# Designing a minibinder against a DUF5655 domain-containing protein

The target is a DUF5655 domain-containing protein from Actinomycetota: MSVEDYLATAPEHERPVAAALIAHAAGLEEAVVEPVSVGLILKRRSTFVMARTMTRWVSLGISLPRVVADPAPDRKVQQYSSTYHHVWNVRTVDDLLPLLGLVDEAYEADA

The starting design is a 64-residue minibinder: MKVSKEDKEYMEKVIREQVKIGRKKGMSLISIYAEAMIALEDLPPYDDYMDARDEIFNKVLKEV

Predicted structure:
């Protein structure tokens, strides 16, 4: 499945968020955007972002080498080895914008 | 929404298989977590289901 095909079939509430995330990832030279049945995955050496389609939002998971308190994650932070998986509920592009710096940080940490 | 016993048993079966496969392949834990999420695509996208998945995933990691 291509990114274009994914966007064409994505739910209305997700499509603007998914499009903005994909556009941002295009500037991350080593990032691969992988559409999957349940959303989008961003990979470099491993998975550093998981965007899970929910009924009324996107659960944006960002794996960082530190615990982030601001903005406050919407789910309990899970530690996997030396990485901390955070989830934010993203309903609009405006919800996404303050998280894009964290996407960049996760990308850089996954060098 | 409460996750049924049947769905929890299905989650555990799938997660155990994905952890086994991922460890054999030398995958990072976060990558195994992502594969488990994908493998459970048939289950509804509700918060309670995400909670159950995380709980079961952590349990399986301690056992294997």
């Amino acid at each position: 499945m291509s990114v274009e095909d994914y966007l064409a079939t994505a739910p209305e509430h997700e499509r603007p968020v998914a499009a903005a995330l994909i556009a941002h990832a295009a500037g991350l030279e080593e990032a691969v955007v992988e559409p999957v049945s349940v959303g989008l995955i961003l990979k470099r050496r491993s998975t550093f972002v998981m965007a899970r389609t929910m009924t009324r939002w996107v659960s944006l998971g960002i794996s960082l080498p530190r615990v982030v308190a601001d903005p406050a994650p919407d789910r309990k932070v899970q530690q996997y080895s030396s990485t901390y998986h955070h989830v934010w509920n993203v309903r609009t592009v405006d919800d996404l914008l303050p998280l894009l710096g964290l996407v960049d940080e996760a990308y850089e940490a996954d060098a | 929404m409460k996750v049924s016993k049947e769905d929890k048993e299905y989650m555990e079966k799938v997660i155990r298989e994905q952890v086994k496969i991922g460890r054999k392949k030398g995958m990072s834990l976060i990558s195994i977590y992502a594969e488990a999420m994908i493998a459970l695509e048939d289950l509804p996208p509700y918060d309670d289901y995400m909670d159950a998945r995380d709980e079961i995933f952590n349990k399986v990691l301690k056992e294997v």

The site lies across the target's strands and adjoining loops. Binder helix 2 meets target V36, V38, I41, T47, M50 and H85, helix 3 meets target W57, R75 and Q78, and both reach target Y80.

Every structure here, and every verdict on whether binding rises, falls or holds, comes from computation rather than measurement. Each round makes its substitutions in the running best binder and is compared with it.

## Round 1: What does L61F do?

Binder L61, in helix 3, packs against target Y80. The predicted effect of phenylalanine is strongly negative. F61 still meets Y80, but the pose shifts: binder I30 and Y33 leave that tyrosine, and I30 moves toward target T47, F48 and V49. The larger ring probably crowds a shared surface.

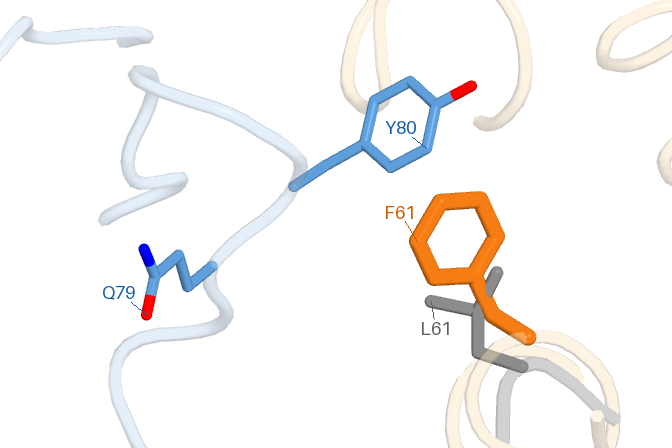
L61F beside target Q79 and Y80, with the old binder laid onto the new pose, the old side chain gray, the new one orange and target residues blue. In every panel, a dashed line is a polar contact in that particular model; the text follows the consensus of the predictions, so the two can differ.

## Round 2: How do I30L and A34S fare together?

In binder helix 2, I30 rests on target Y80 and H85, and A34 on target T47 and M50. The pair is computed to be highly unfavorable. The model finds no reliable pose, so new contacts cannot be read. Reshaping one nonpolar side chain and making another polar may disrupt the helix's packing face.

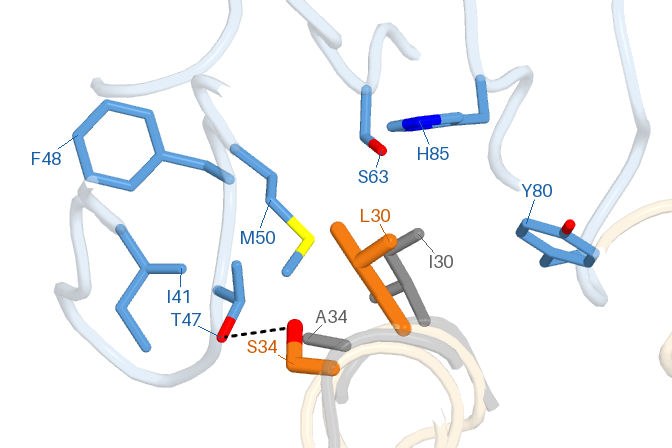
I30L and A34S with target T47, M50, Y80 and H85.

## Round 3: What happens with I30L and F57I?

Binder I30 touches target Y80 and H85, while F57, in helix 3, also lies against Y80. The predicted effect is sharply negative. L30 keeps H85 but trades Y80 for target T47 and F48, and I57 makes no lasting contact. Weaker packing around Y80 is a plausible cause, though either substitution could be responsible.

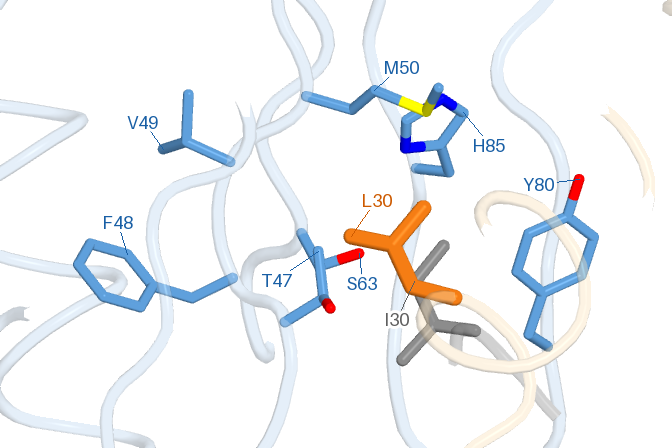
I30L with target T47, F48, Y80 and H85.

## Round 4: What about I30A with E35L?

Binder I30 packs on target Y80 and H85, whereas E35, also in helix 2, only grazes target K43. This combination is computed to be very unfavorable, and no dependable pose emerges. Alanine removes nonpolar bulk and leucine removes a charge, and their effects cannot be separated.

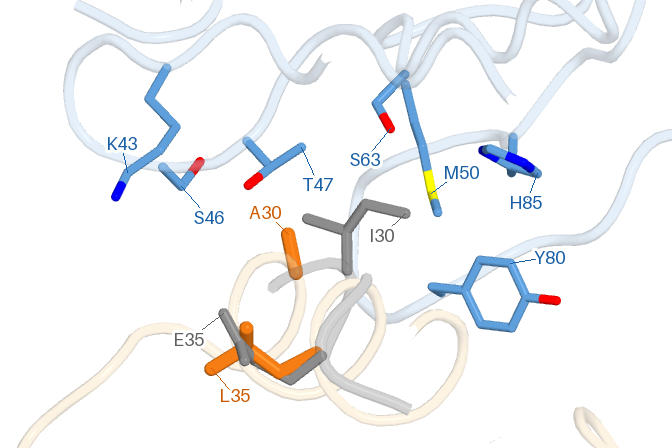
I30A and E35L with target K43, Y80 and H85.

## Round 5: How does the design respond to F57G?

The ring of binder F57 sits against target Y80. With glycine there, the predicted effect is strongly negative. G57 has no steady contact, and helix 2 loses packing on target V38 and M50. Removing the ring likely leaves a gap, and glycine may also loosen helix 3.

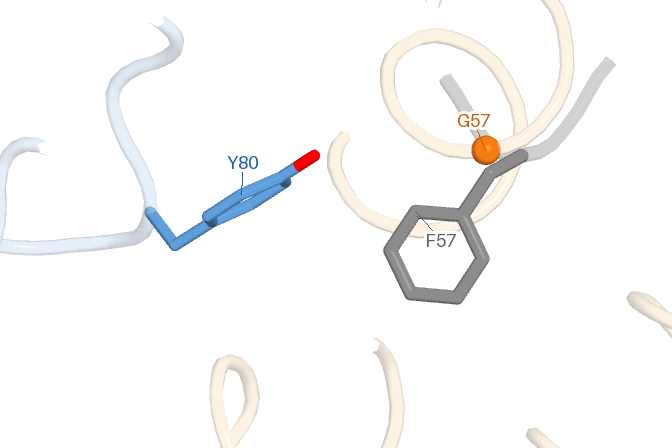
F57G beside target Y80.

## Round 6: What comes of S28K?

Binder S28, in the loop before helix 2, just brushes target S46. Lysine is computed to be favorable, and S28K enters the running best. K28 packs on S46 and forms a salt bridge with target D110. Its length probably brings a positive charge to an acid that serine cannot reach.

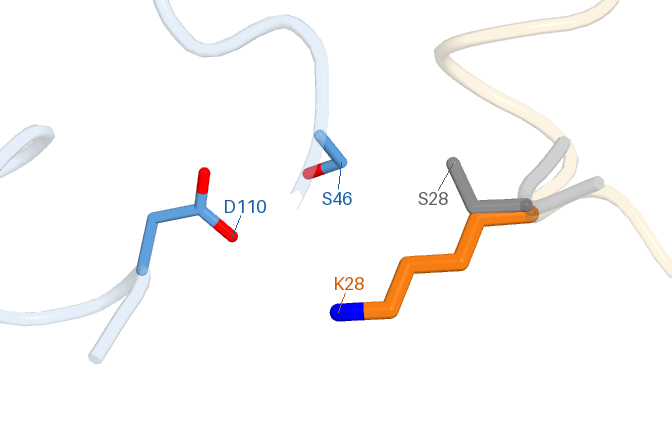
S28K with target S46 and D110.

## Round 7: How do Y33E and F57V fare?

Binder Y33, in helix 2, lies against target M50, Y80 and H85, and F57 against Y80. The predicted effect is heavily negative. E33 hydrogen-bonds to H85, V57 has no stable contact, and the pose moves. A charged group and a small side chain probably cover this largely nonpolar patch poorly, though their separate costs are unknown.

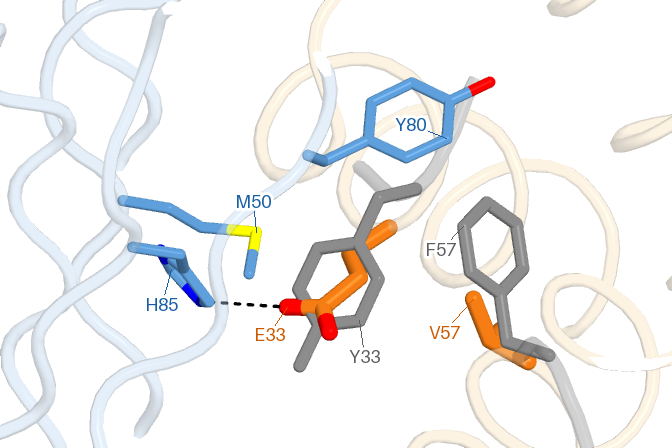
Y33E and F57V with target M50, Y80 and H85.

## Round 8: What does D54P do?

Binder D54, within helix 3, forms a salt bridge with target R75. Proline is computed to be strongly unfavorable. P54 packs on target Q78 instead, and helix 2 loses contacts with target V38, M50 and Y80. Proline cannot donate a backbone hydrogen bond, so a distorted helix is the likely cause.

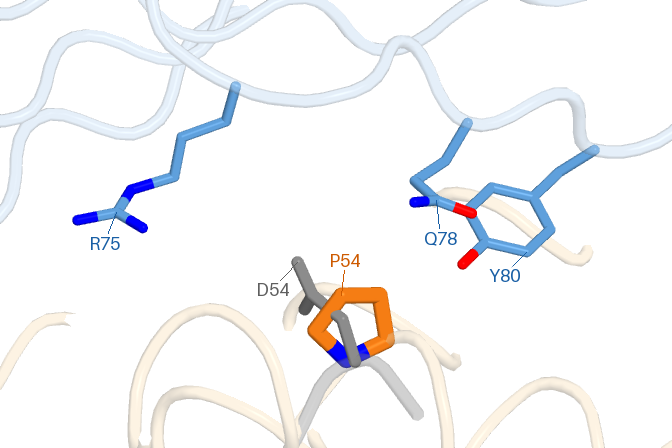
D54P with target R75, Q78 and Y80.

## Round 9: What is the effect of D51N?

Binder D51, in helix 3, also pairs with target R75. The predicted effect of asparagine is very negative. N51 still reaches the arginine, but through a hydrogen bond in place of the salt bridge. Because the side chains are nearly the same shape, the charge appears to be what matters.

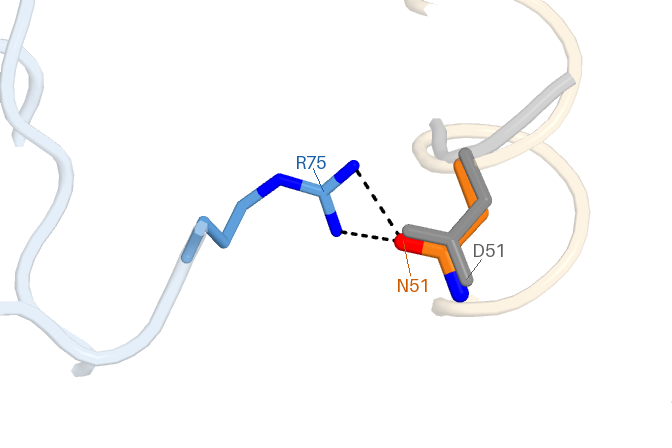
D51N beside target R75.

## Round 10: How does F57M compare?

Binder F57 packs against target Y80. Methionine is computed to be unfavorable, though less so than glycine. M57 makes only glancing contact with the tyrosine. A flexible nonpolar chain seems to replace only part of what the flat ring supplies.

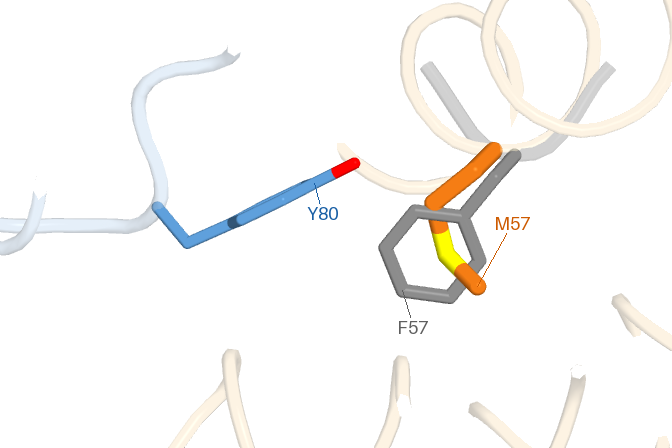
F57M beside target Y80.

## Round 11: What happens with L29F?

Binder L29, at the start of helix 2, touches target Y80. The predicted effect is negative. F29 keeps Y80 and adds target H85, but binder I30 and Y33 come off the tyrosine. As with L61F, extra bulk seems to displace neighboring side chains.

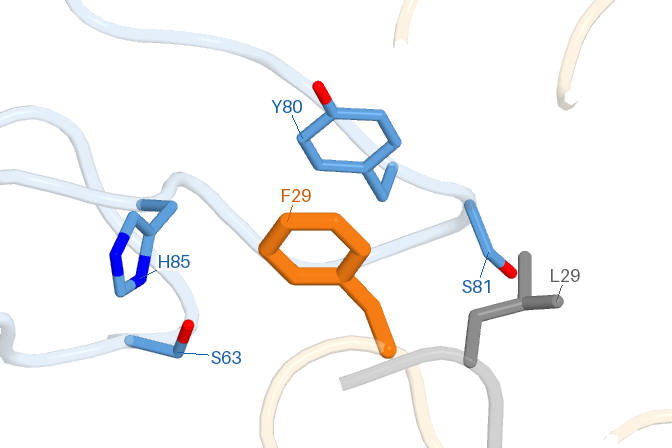
L29F with target S63, Y80, S81 and H85.

## Round 12: What does D47Y bring?

Binder D47, at the start of helix 3, packs on target W57 and forms a salt bridge with target R75. Tyrosine is computed to be highly unfavorable. Y47 packs against both residues but loses the salt bridge, and binder I38 leaves target I41. The ring's contact apparently cannot offset the lost charge or added bulk.

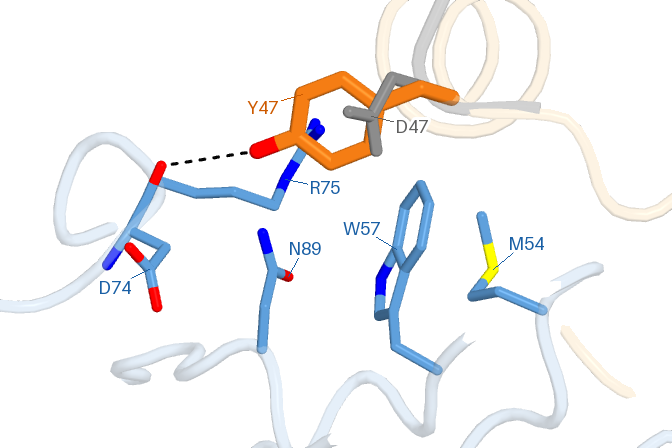
D47Y with target M54, W57 and R75.

## Round 13: How do S31D and D47E fare together?

In the running best, binder S31 of helix 2 lightly touches target S46 and T47, while D47 engages target W57 and R75. The predicted effect is positive, and both substitutions are carried forward. D31 packs on S46 and hydrogen-bonds to T47, including its backbone. E47 keeps the W57 contact and the salt bridge. The new hydrogen bonds may explain the gain, but neither substitution is tested alone.

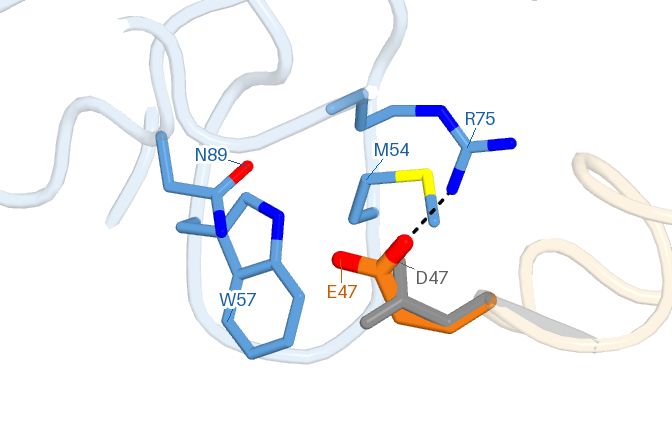
D47E with target M54, W57, R75 and N89.

## Round 14: What about D54N?

Binder D54 pairs with target R75. The predicted effect is about neutral, so the running best keeps aspartate. N54 gives up the salt bridge and packs on target Q78, while binder E47 gains a hydrogen bond to target N89 and K28 loses its link to target D110. This charge seems dispensable, which suggests that proline's cost here comes mainly from the backbone.

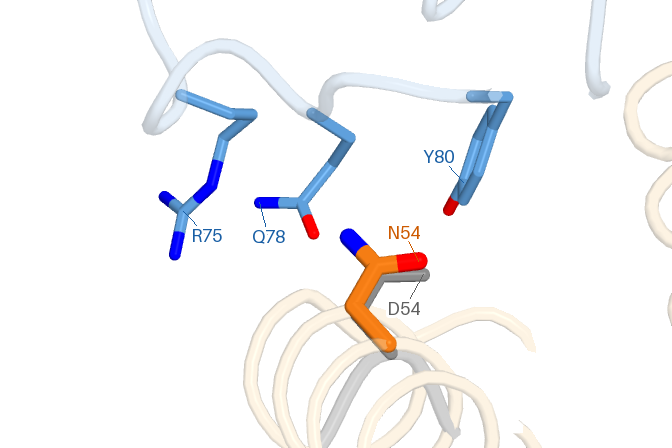
D54N with target R75, Q78 and Y80.

## Round 15: What comes of I30V with F57W?

Binder I30 touches target Y80 and H85, and F57 touches Y80. The pair is computed to be strongly unfavorable. V30 and W57 of the binder both meet Y80, but V30 misses H85 and binder L61 loses the tyrosine. Valine may be too short, tryptophan too large, or both.

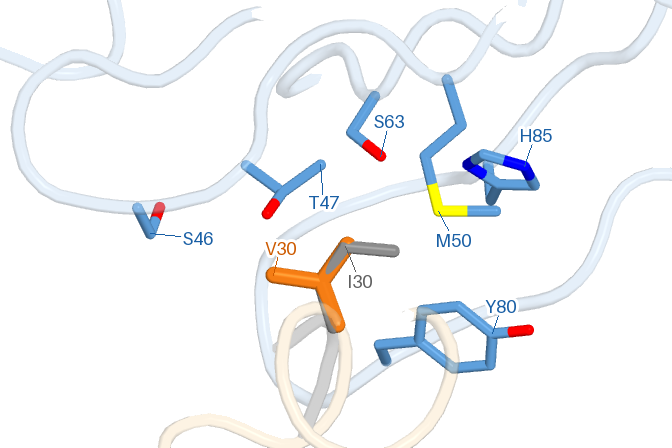
I30V with target M50, Y80 and H85.

## Round 16: What does Y33L do?

Binder Y33 packs on target M50 and Y80. The predicted effect of leucine is positive, and it joins the running best. L33 keeps both partners, and binder M37 gains target I41, although I30 leaves Y80 and E41 loses packing on target S37. The contacts do not fully explain the gain, but a compact nonpolar side chain may let helix 2 settle better.

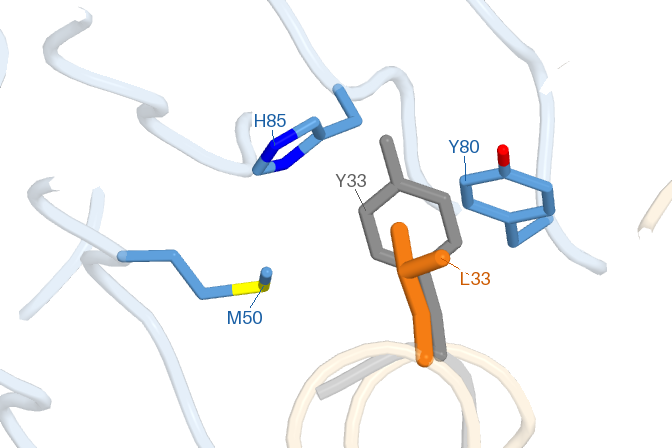
Y33L with target M50, Y80 and H85.

## Round 17: How do K20E and I38V fare?

Binder K20, in helix 1, has no regular contact with the target, while I38, in helix 2, rests on target V36 and I41. The predicted effect is essentially nil, and neither is kept. E20 stays clear of the interface, and V38 of the binder retains only V36. Added packing by binder I30 and E41 may compensate.

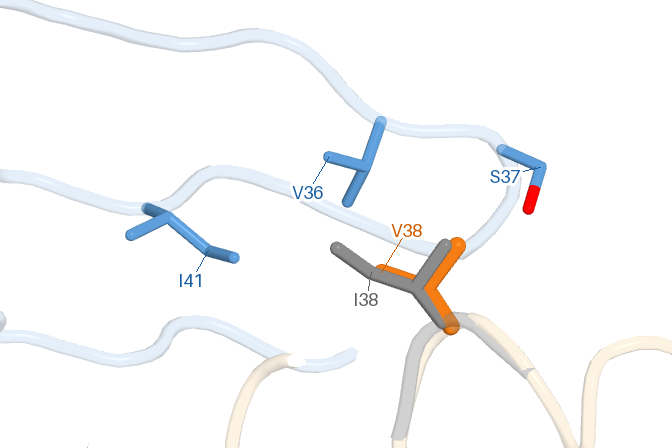
I38V with target V36, S37 and I41.

## Round 18: What happens with I38V and M50Q?

Binder I38 touches target V36 and I41. Binder M50, in helix 3, packs on target M54, S59 and R75, and its backbone hydrogen-bonds to R75. The pair is computed to be roughly neutral and is not adopted. Valine again loses I41, while Q50 hydrogen-bonds to S59 and packs on R75. That polar contact may offset the lost packing.

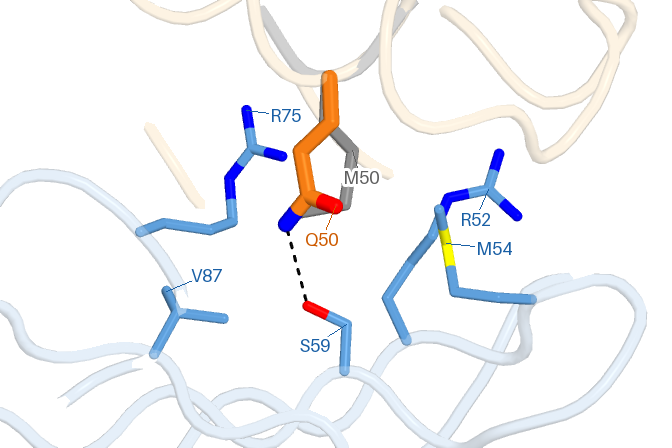
M50Q with target M54, S59 and R75.

## What does this target want from a binder?

The overall best design comes from round 16. It carries S28K, S31D, Y33L and D47E, and is computed to be far more favorable than the start, with a confidently modelled interface.

Its sequence is: MKVSKEDKEYMEKVIREQVKIGRKKGMKLIDILAEAMIALEDLPPYEDYMDARDEIFNKVLKEV

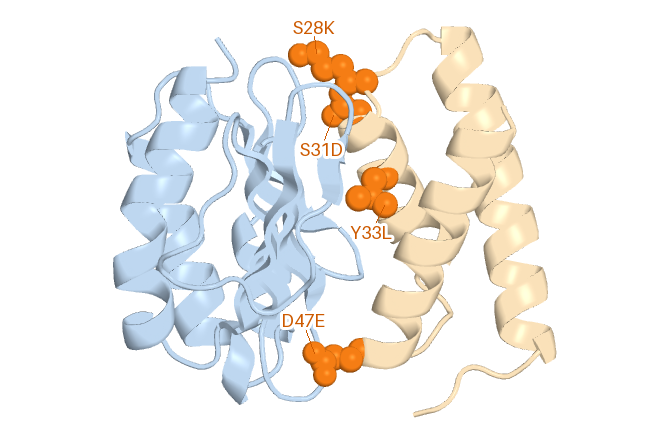
The final complex, with the target pale blue, the binder pale orange and side chains that differ from the start as orange spheres.

The predictions favor closely fitted nonpolar side chains around target Y80, M50 and H85: leucine at binder positions 29, 33 and 61, and phenylalanine at 57. Binder I30 and A34 also look worth keeping, although they are only changed alongside other residues. Binder M37 and I38 extend this face toward target V36, V38 and I41.

Near target R75 and W57, the predictions favor aspartate at binder position 51 and an acid at 47, although E47's salt bridge does not persist in the final model. Position 54 tolerates asparagine. At the other edge, they favor lysine at binder position 28 for target D110 and, as part of a pair with E47, aspartate at 31 for target S46 and T47.

They argue against phenylalanine at binder position 29 or 61, losing the ring at 57, removing the charge at 51, tyrosine at 47, and proline at 54 within helix 3.